User: What surface does this nanobody cover on its target, archaeal ribonuclease P protein component 1?

The target sequence is METMHMSWLARTLTVVGSPDPSLLGRSGVVVEESRNMLTIQNDAGQQRLAKNVIQFTIDGGEPIDGSQVCQRPEDRVQRKYRRN

The starting nanobody is QVQLVESGGGSVQPGESLRLSCQASGRDSSNLVIAWYRQAPGKQRELVARILILNTTYYGDSAWGRFTISRDNTRNTVYLQMTSLNVEDTAVYYCNGIRVDLRRPGDIYNYWGRGTQVTVSS

Backbone model:
Amino acid sequence: METMHMSWLARTLTVVGSPDPSLLGRSGVVVEESRNMLTIQNDAGQQRLAKNVIQFTIDGGEPIDGSQVCQRPEDRVQRKYRRN
Amino acid sequence: QVQLVESGGGSVQPGESLRLSCQASGRDSSNLVIAWYRQAPGKQRELVARILILNTTYYGDSAWGRFTISRDNTRNTVYLQMTSLNVEDTAVYYCNGIRVDLRRPGDIYNYWGRGTQVTVSS
């Protein structure tokens, strides 16, 4: 299952790409996600990151392009369709 | 450690093209954010182009419309294709690489090559 279709809440996010090099290496636990933003928590406090300016990993996995996931988390998380 | 080696510099006439290469080698030399910077005599170093690990590209004002950055992951090499060169492009061009350590979140490593001279003169 692709990480970009799973919930990221409570997982560790690490920024591995950005046009702004001051964002590289920022890391923390995801505490909030909206359509365009991720909020991470680390020892420095909370930081809001715009999805469209970062490439990031979740729990050290494969990089995700944040510009491709600017959607509400409920719309991004993969659904399983079941028939009873 | 990562080593970055630039090649492809030289002397050309205005209007000509050059392709610069930046080859990365060493332990953990994949998955770098690579940028080209340049520094002309008496000027500050400026960003020319950047390519992210997922190949999204960004360009500085000096490169607009004339230069293209690209990556060949199989050769661990980043290219800067320069076209329509003019005298103001004369500079030393430097390859910069940044690696984010996924085992130690928050740690980054910054690498610079020695640079390659580009001279544009008639």

Expert: It covers a patch of strands and neighboring loops, with each chain numbered sequentially rather than by an antibody scheme. The binder's CDR2 lies across target V16 to P21, Q55 and P63 to D65. CDR1 meets target L24, and CDR3 reaches V16, L24, G25 and T57. All structures and binding outcomes here come from computation, not experiment.

User: What does I108V do in the binder's CDR3?

Expert: It is predicted to bind about as well as the starting design, which remains the current lead. Isoleucine and valine both only graze target L24 and G25, so shortening this side chain probably gives up little.

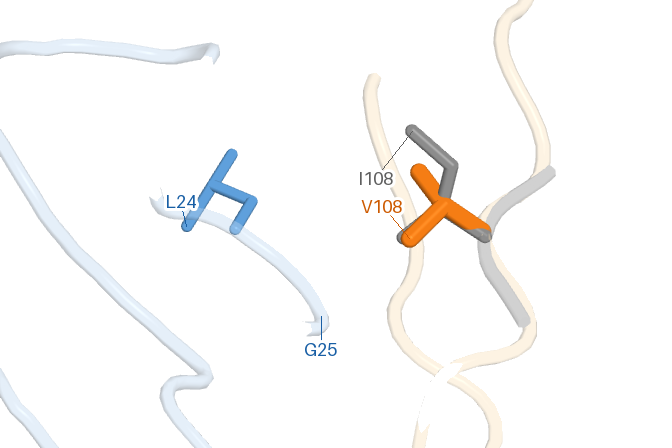
Binder I108V beside target L24 and G25, with the old side chain gray, the new one orange and target residues blue. The close-ups each come from a single predicted structure, whose polar contacts are dashed; the text follows the consensus of the predictions, so the two can differ.

User: And the same change in CDR2, I53V?

Expert: This variant comes out level in the prediction and is not kept. Binder I53 rests against target V16 and P63. Valine keeps V16 but exchanges P63 for Q55, with which it also forms a backbone hydrogen bond. The gain may offset the loss.

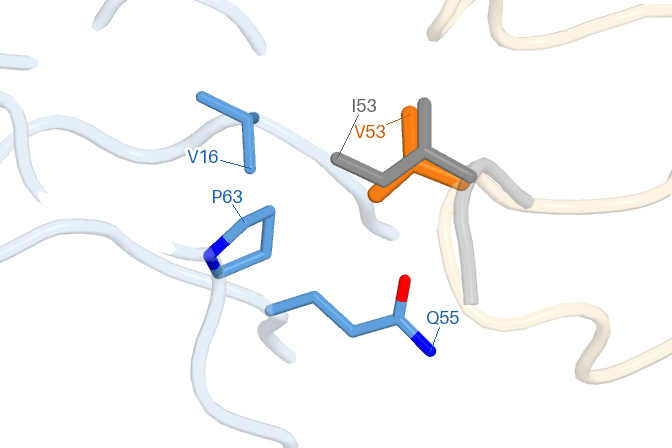
Binder I53V with target V16, Q55 and P63.

User: How does L54D fare?

Expert: It is predicted to bind far worse. Binder L54 lies against target Q55, P63, I64 and D65 and makes a backbone hydrogen bond to Q55. The variant cannot be placed reliably, so its contacts are unknown. Plausibly, aspartate gives up nonpolar surface while bringing a negative charge close to target D65.

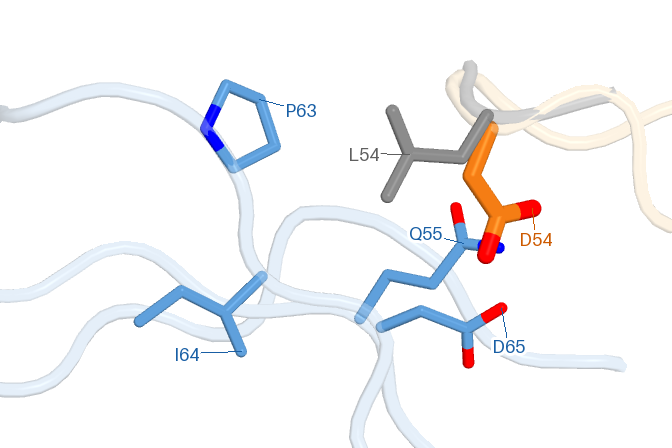
Binder L54D laid onto the earlier design's pose, near target Q55, P63, I64 and D65.

User: What about L52Y+L54I?

Expert: The pair is computed to be strongly unfavorable. Binder L52 normally fits against target G17, S18 and Q55, with L54 also meeting Q55, but no dependable arrangement emerges for the variant. A bulky ring at 52 or branching near the backbone at 54 could spoil the fit, and this variant cannot separate the two.

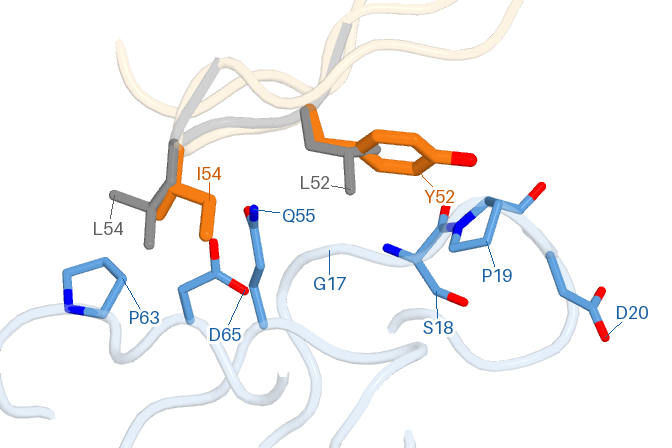
Binder L52Y+L54I laid onto the earlier design's pose, near target G17 to D20, Q55, P63 and D65.

User: Does T56V make a difference?

Expert: It is computed to be roughly neutral, so threonine stays. The hydroxyl-bearing binder T56 hydrogen bonds to target Q55, whereas valine, similar in shape but nonpolar, only brushes Q55 and D65. That bond seems to contribute little by itself.

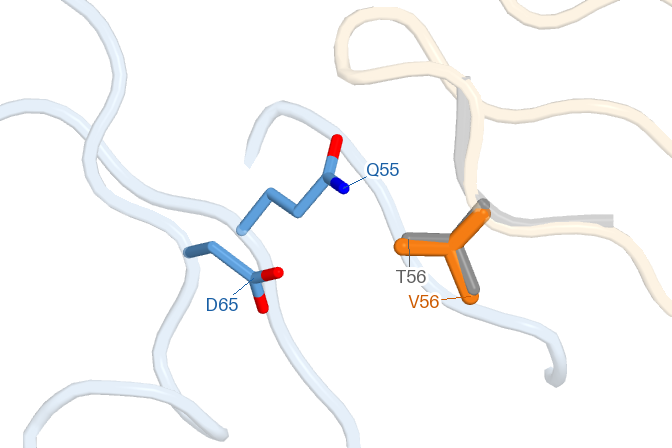
Binder T56V beside target Q55 and D65.

User: What happens with L54I+I98V?

Expert: It comes out behind in the prediction. Binder I54 keeps leucine's target partners, V98 still meets target L24, and I53 gains a backbone hydrogen bond to target Q55. However, binder V33 loses target L24 and binder R50 loses target P21. This suggests a shift in how the nanobody sits, which cannot be assigned to either change alone.

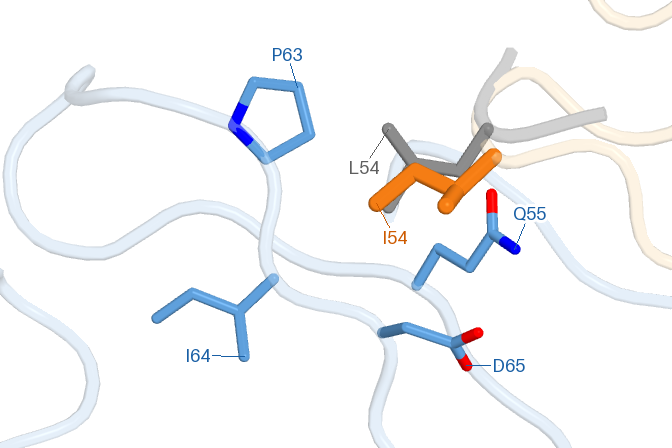
Binder L54I with target Q55, P63, I64 and D65.

User: How about R50Y?

Expert: This variant is predicted to bind much worse. Binder R50 donates a hydrogen bond to the backbone of target P19 and leans on P21. With tyrosine, the nanobody's position is uncertain. A rigid ring probably cannot reproduce the reach and bonding geometry of arginine.

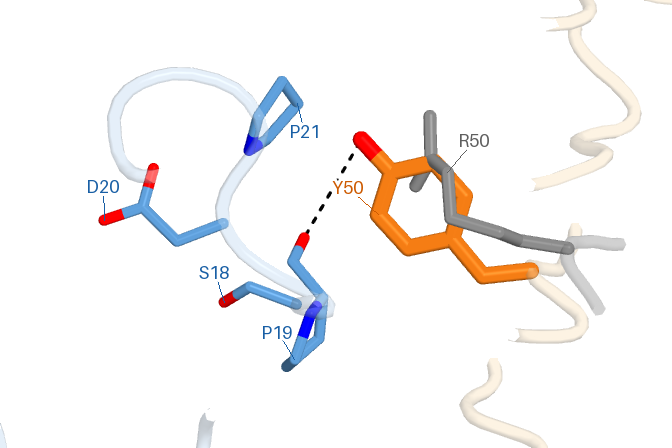
Binder R50Y near target S18, P19, D20 and P21.

User: And R50K+Y58L?

Expert: It comes out far behind in the prediction. Binder R50 and Y58 both engage target P19, and replacing them leaves no trustworthy model of the complex. Lysine keeps the charge but lacks arginine's broad hydrogen-bonding tip, while leucine lacks tyrosine's flat ring. Either loss could matter.

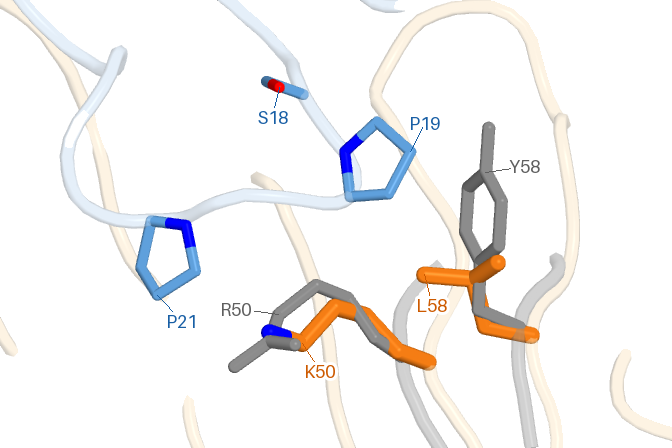
Binder R50K+Y58L near target S18, P19 and P21.

User: What does Y58S do alone?

Expert: The change is computed to be unfavorable. Binder Y58 sits against target P19, which the short serine hardly reaches. Aromatic rings pair well with proline rings, so losing that surface is a likely cause.

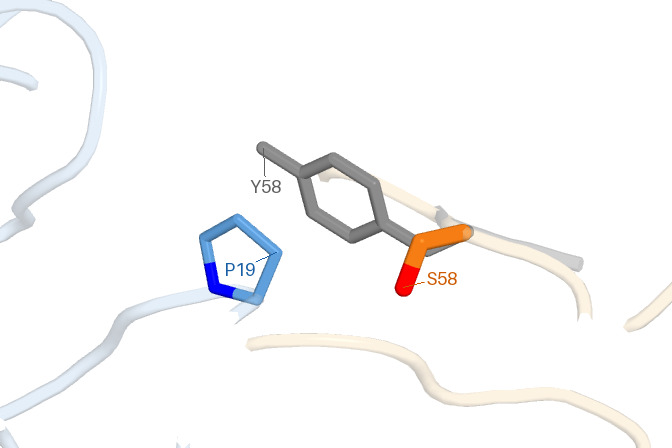
Binder Y58S beside target P19.

User: What about R50N?

Expert: It is predicted to bind worse. Asparagine only skims target S18 and P19, giving up arginine's hydrogen bond to the P19 backbone and its contact with P21. Binder L102 also loses target T57. Asparagine can donate hydrogen bonds, but it appears too short to do so here.

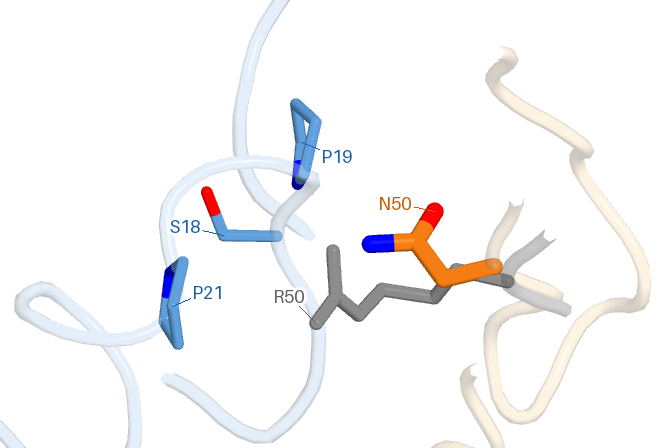
Binder R50N with target S18, P19 and P21.

User: How does L52I compare?

Expert: The prediction puts it far behind the current lead. Leucine's fit against target G17, S18 and Q55 gives way to a complex with no reliable placement. Isoleucine is the same size but branches closer to the backbone, which suggests that this site depends on shape as well as hydrophobicity.

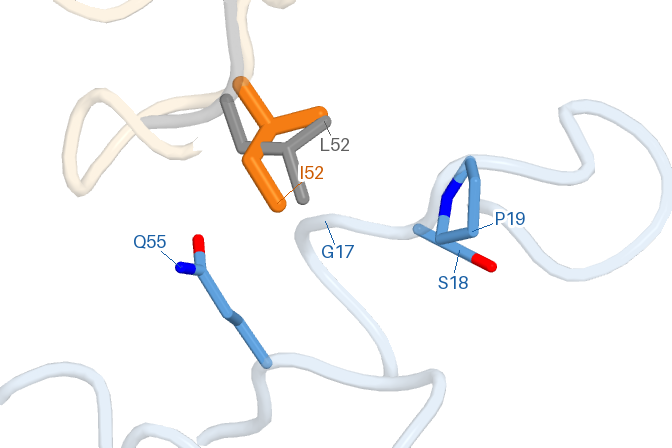
Binder L52I near target G17, S18, P19 and Q55.

User: What happens with I34T+T56N?

Expert: This variant is predicted to bind better and becomes the current lead, carrying both changes forward. Where binder T56 hydrogen bonds to target Q55, N56 bonds to both Q55 and D65, although binder L52 loses target G17. An amide can donate and accept hydrogen bonds, which suits this polar pair. Binder position 34 has no consistent target contact before or after, but it could act indirectly, so the credit belongs to the two changes together.

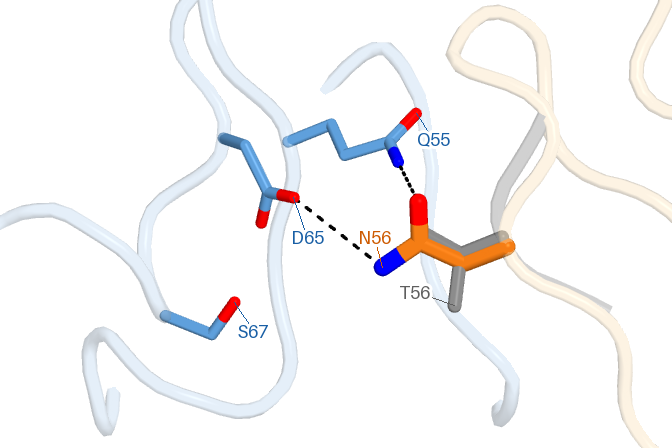
Binder T56N with target Q55, D65 and S67.

User: What does L54F+P105Q do?

Expert: The pair is computed to be unfavorable and is dropped. Binder F54 covers target Q55, P63, I64 and D65 but lacks leucine's backbone hydrogen bond to Q55. Binder P105 lightly touches target T14, G25 and S27, and glutamine grazes only the latter two.

Elsewhere, binder I53 loses target V16, N56 loses its bond to target D65, and G106 loses its backbone bond to target G25. Both CDR2 and CDR3 seem disturbed, and each change's share is unclear.

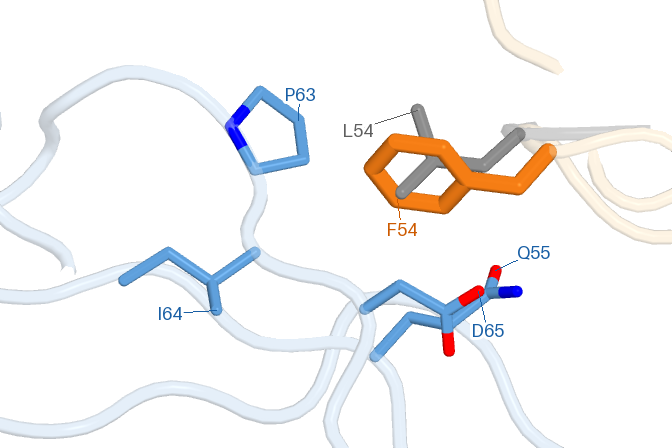
Binder L54F with target Q55, P63, I64 and D65.

User: And L54F+N56R?

Expert: It comes out about even in the prediction, so the current lead stands. Binder F54 again covers leucine's patch without the backbone bond to target Q55. Binder R56 replaces asparagine's hydrogen bonds with a salt bridge to target D65 and a hydrogen bond to S67. The charge pairing might offset a cost of phenylalanine, but neither change is seen alone.

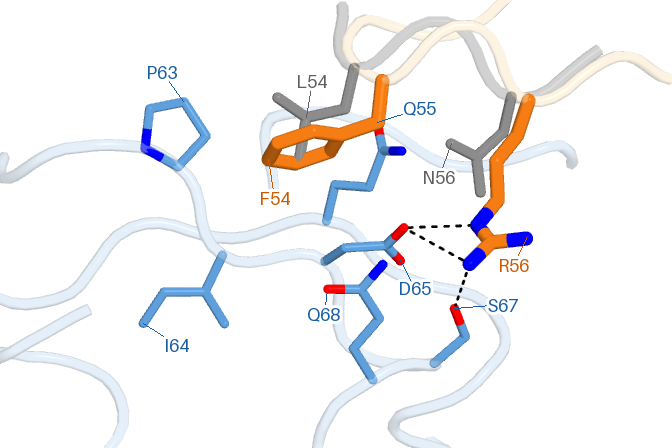
Binder L54F+N56R with target Q55, P63 to D65, S67 and Q68.

User: How does V33Q in CDR1 fare?

Expert: It comes out ahead in the prediction and joins I34T+T56N in the current lead. Binder V33 touches target L24. Glutamine preserves that contact and adds a hydrogen bond to the backbone of target S18, while binder L52 gains target P19. The longer side chain probably helps by delivering an amide to the loop while still offering surface to L24.

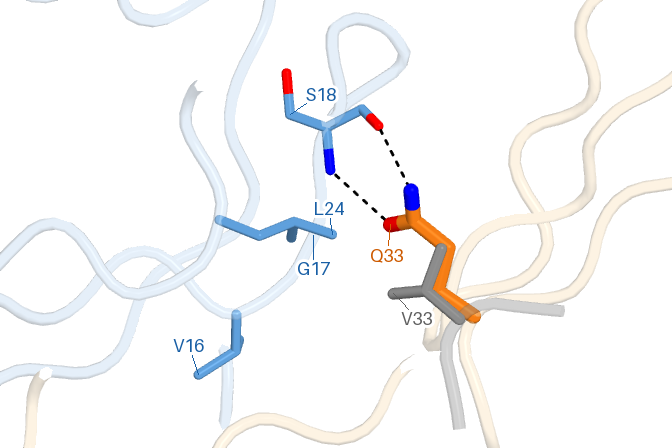
Binder V33Q with target V16, G17, S18 and L24.

User: What about L54Y?

Expert: This change is computed to be strongly unfavorable. Tyrosine still meets target Q55, P63 and D65 and adds a hydrogen bond to the P63 backbone. However, it loses target I64 and the backbone bond to Q55, and binder I53 comes away from target V16. Both phenylalanine variants lack that Q55 bond too, suggesting that an aromatic ring here displaces the CDR2 backbone.

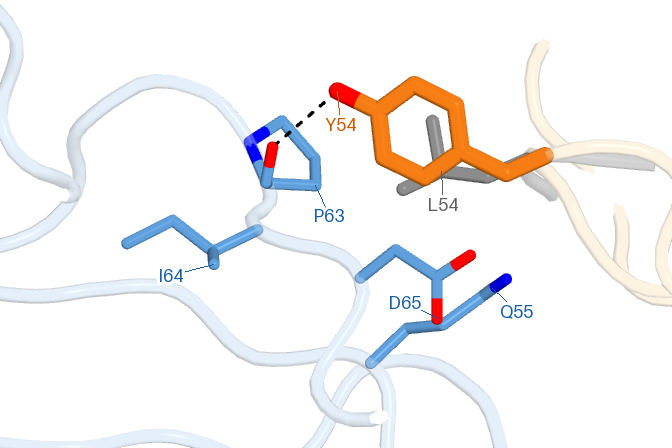
Binder L54Y with target Q55, P63, I64 and D65.

User: What does L102V do?

Expert: It is predicted to bind about the same and is not kept. Binder L102 rests on target T57, while the shorter valine only brushes T57 and V16. Binder I108 gains contact with target G25, which may compensate.

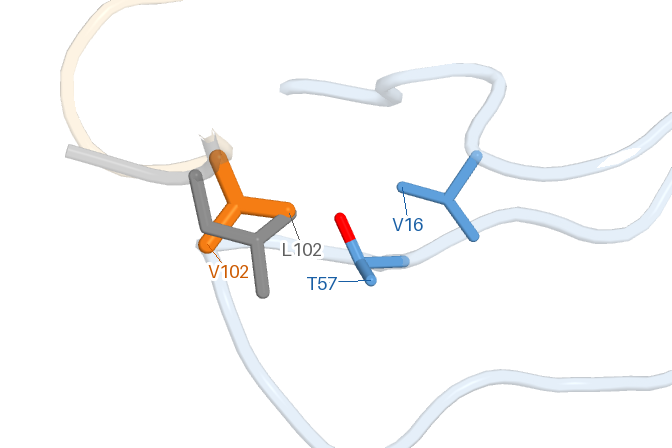
Binder L102V beside target V16 and T57.

User: And L102S+I108L?

Expert: The pair is computed to be neutral, leaving the current lead in place. Binder S102 keeps contact with target T57, adds a hydrogen bond to it and reaches T14. Binder L108 meets target L24, as isoleucine does in the current lead. Binder P105 gains target S27, but G106 loses its backbone bond to target G25. CDR3 seems to trade one set of contacts for a comparable one.

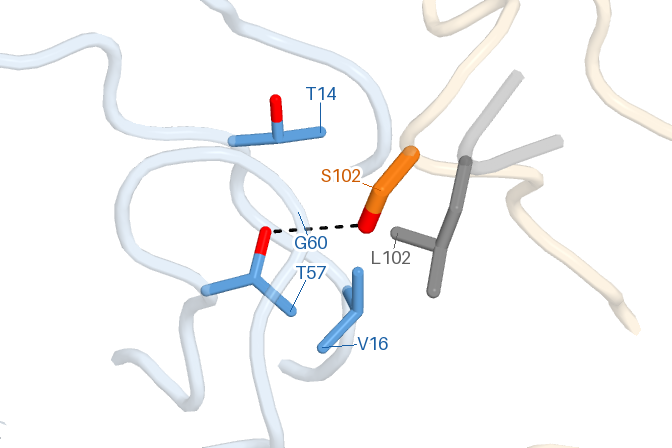
Binder L102S with target T14, V16, T57 and G60.

User: How does Y58D+G106L fare?

Expert: It is predicted to bind far worse, and neither change is kept. Binder D58 still contacts target P19, but offers a charged group in place of a ring. Binder L106 only grazes target G25, losing glycine's backbone-to-backbone hydrogen bond. Binder P105 settles against target T14, G25 and S27, while R50 loses target P21. The missing ring could be responsible, as could leucine restricting a turn that glycine allows, or both.

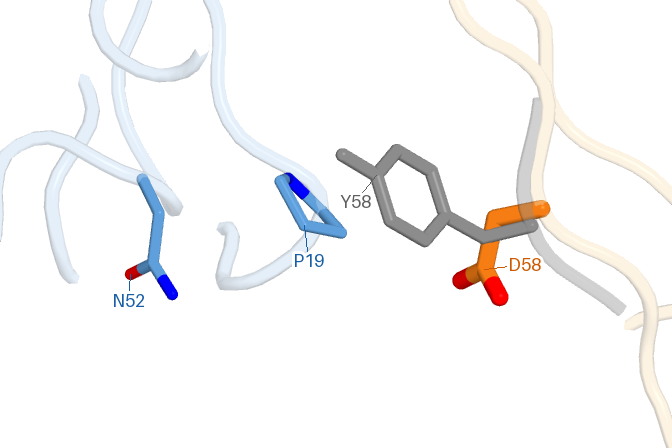
Binder Y58D with target P19 and N52.

User: Which design is best overall?

Expert: The design with V33Q+I34T+T56N, which is predicted to bind far better than the start. Its modelled interface carries moderate confidence.

Its sequence is QVQLVESGGGSVQPGESLRLSCQASGRDSSNLQTAWYRQAPGKQRELVARILILNNTYYGDSAWGRFTISRDNTRNTVYLQMTSLNVEDTAVYYCNGIRVDLRRPGDIYNYWGRGTQVTVSS

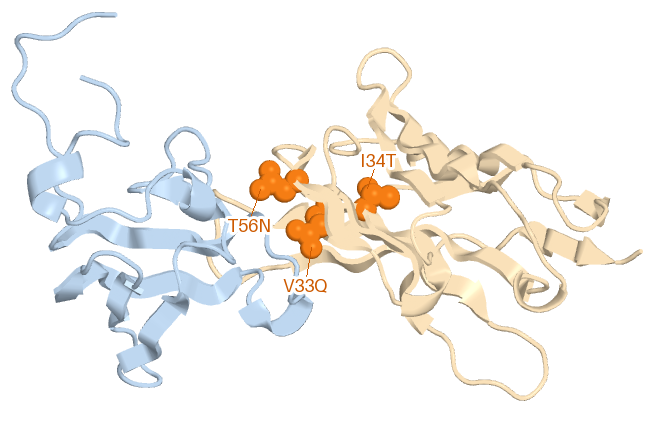
The whole final complex, with the target pale blue, the binder pale orange and side chains that differ from the start as orange spheres.

User: What does this target want from a binder?

Expert: The predictions favor a closely fitted CDR2. That means leucine at binder 52 against target S18, P19 and Q55, and leucine at 54 against target Q55 and P63 to D65, with its backbone bond intact. They also favor a long hydrogen-bond donor, arginine, at binder 50 to reach the target P19 backbone, and tyrosine at 58 to lie against that proline.

Around this core, the predictions favor amides that reach polar partners. Glutamine at binder 33 bonds to the target S18 backbone while keeping contact with L24. Asparagine at binder 56, introduced together with T34, links target Q55 and D65. In CDR3, the nonpolar binder I98 and V100 cover target L24, and G106 bonds to target G25, though no variant isolates their contributions. Binder positions 53, 102 and 108 accept valine with little predicted effect.

The predictions argue against aspartate or tyrosine at binder 54, tyrosine or asparagine at 50, and giving up the ring at 58. At 52 they disfavor even isoleucine, so a side chain there probably has to match the target's shape as well as being nonpolar.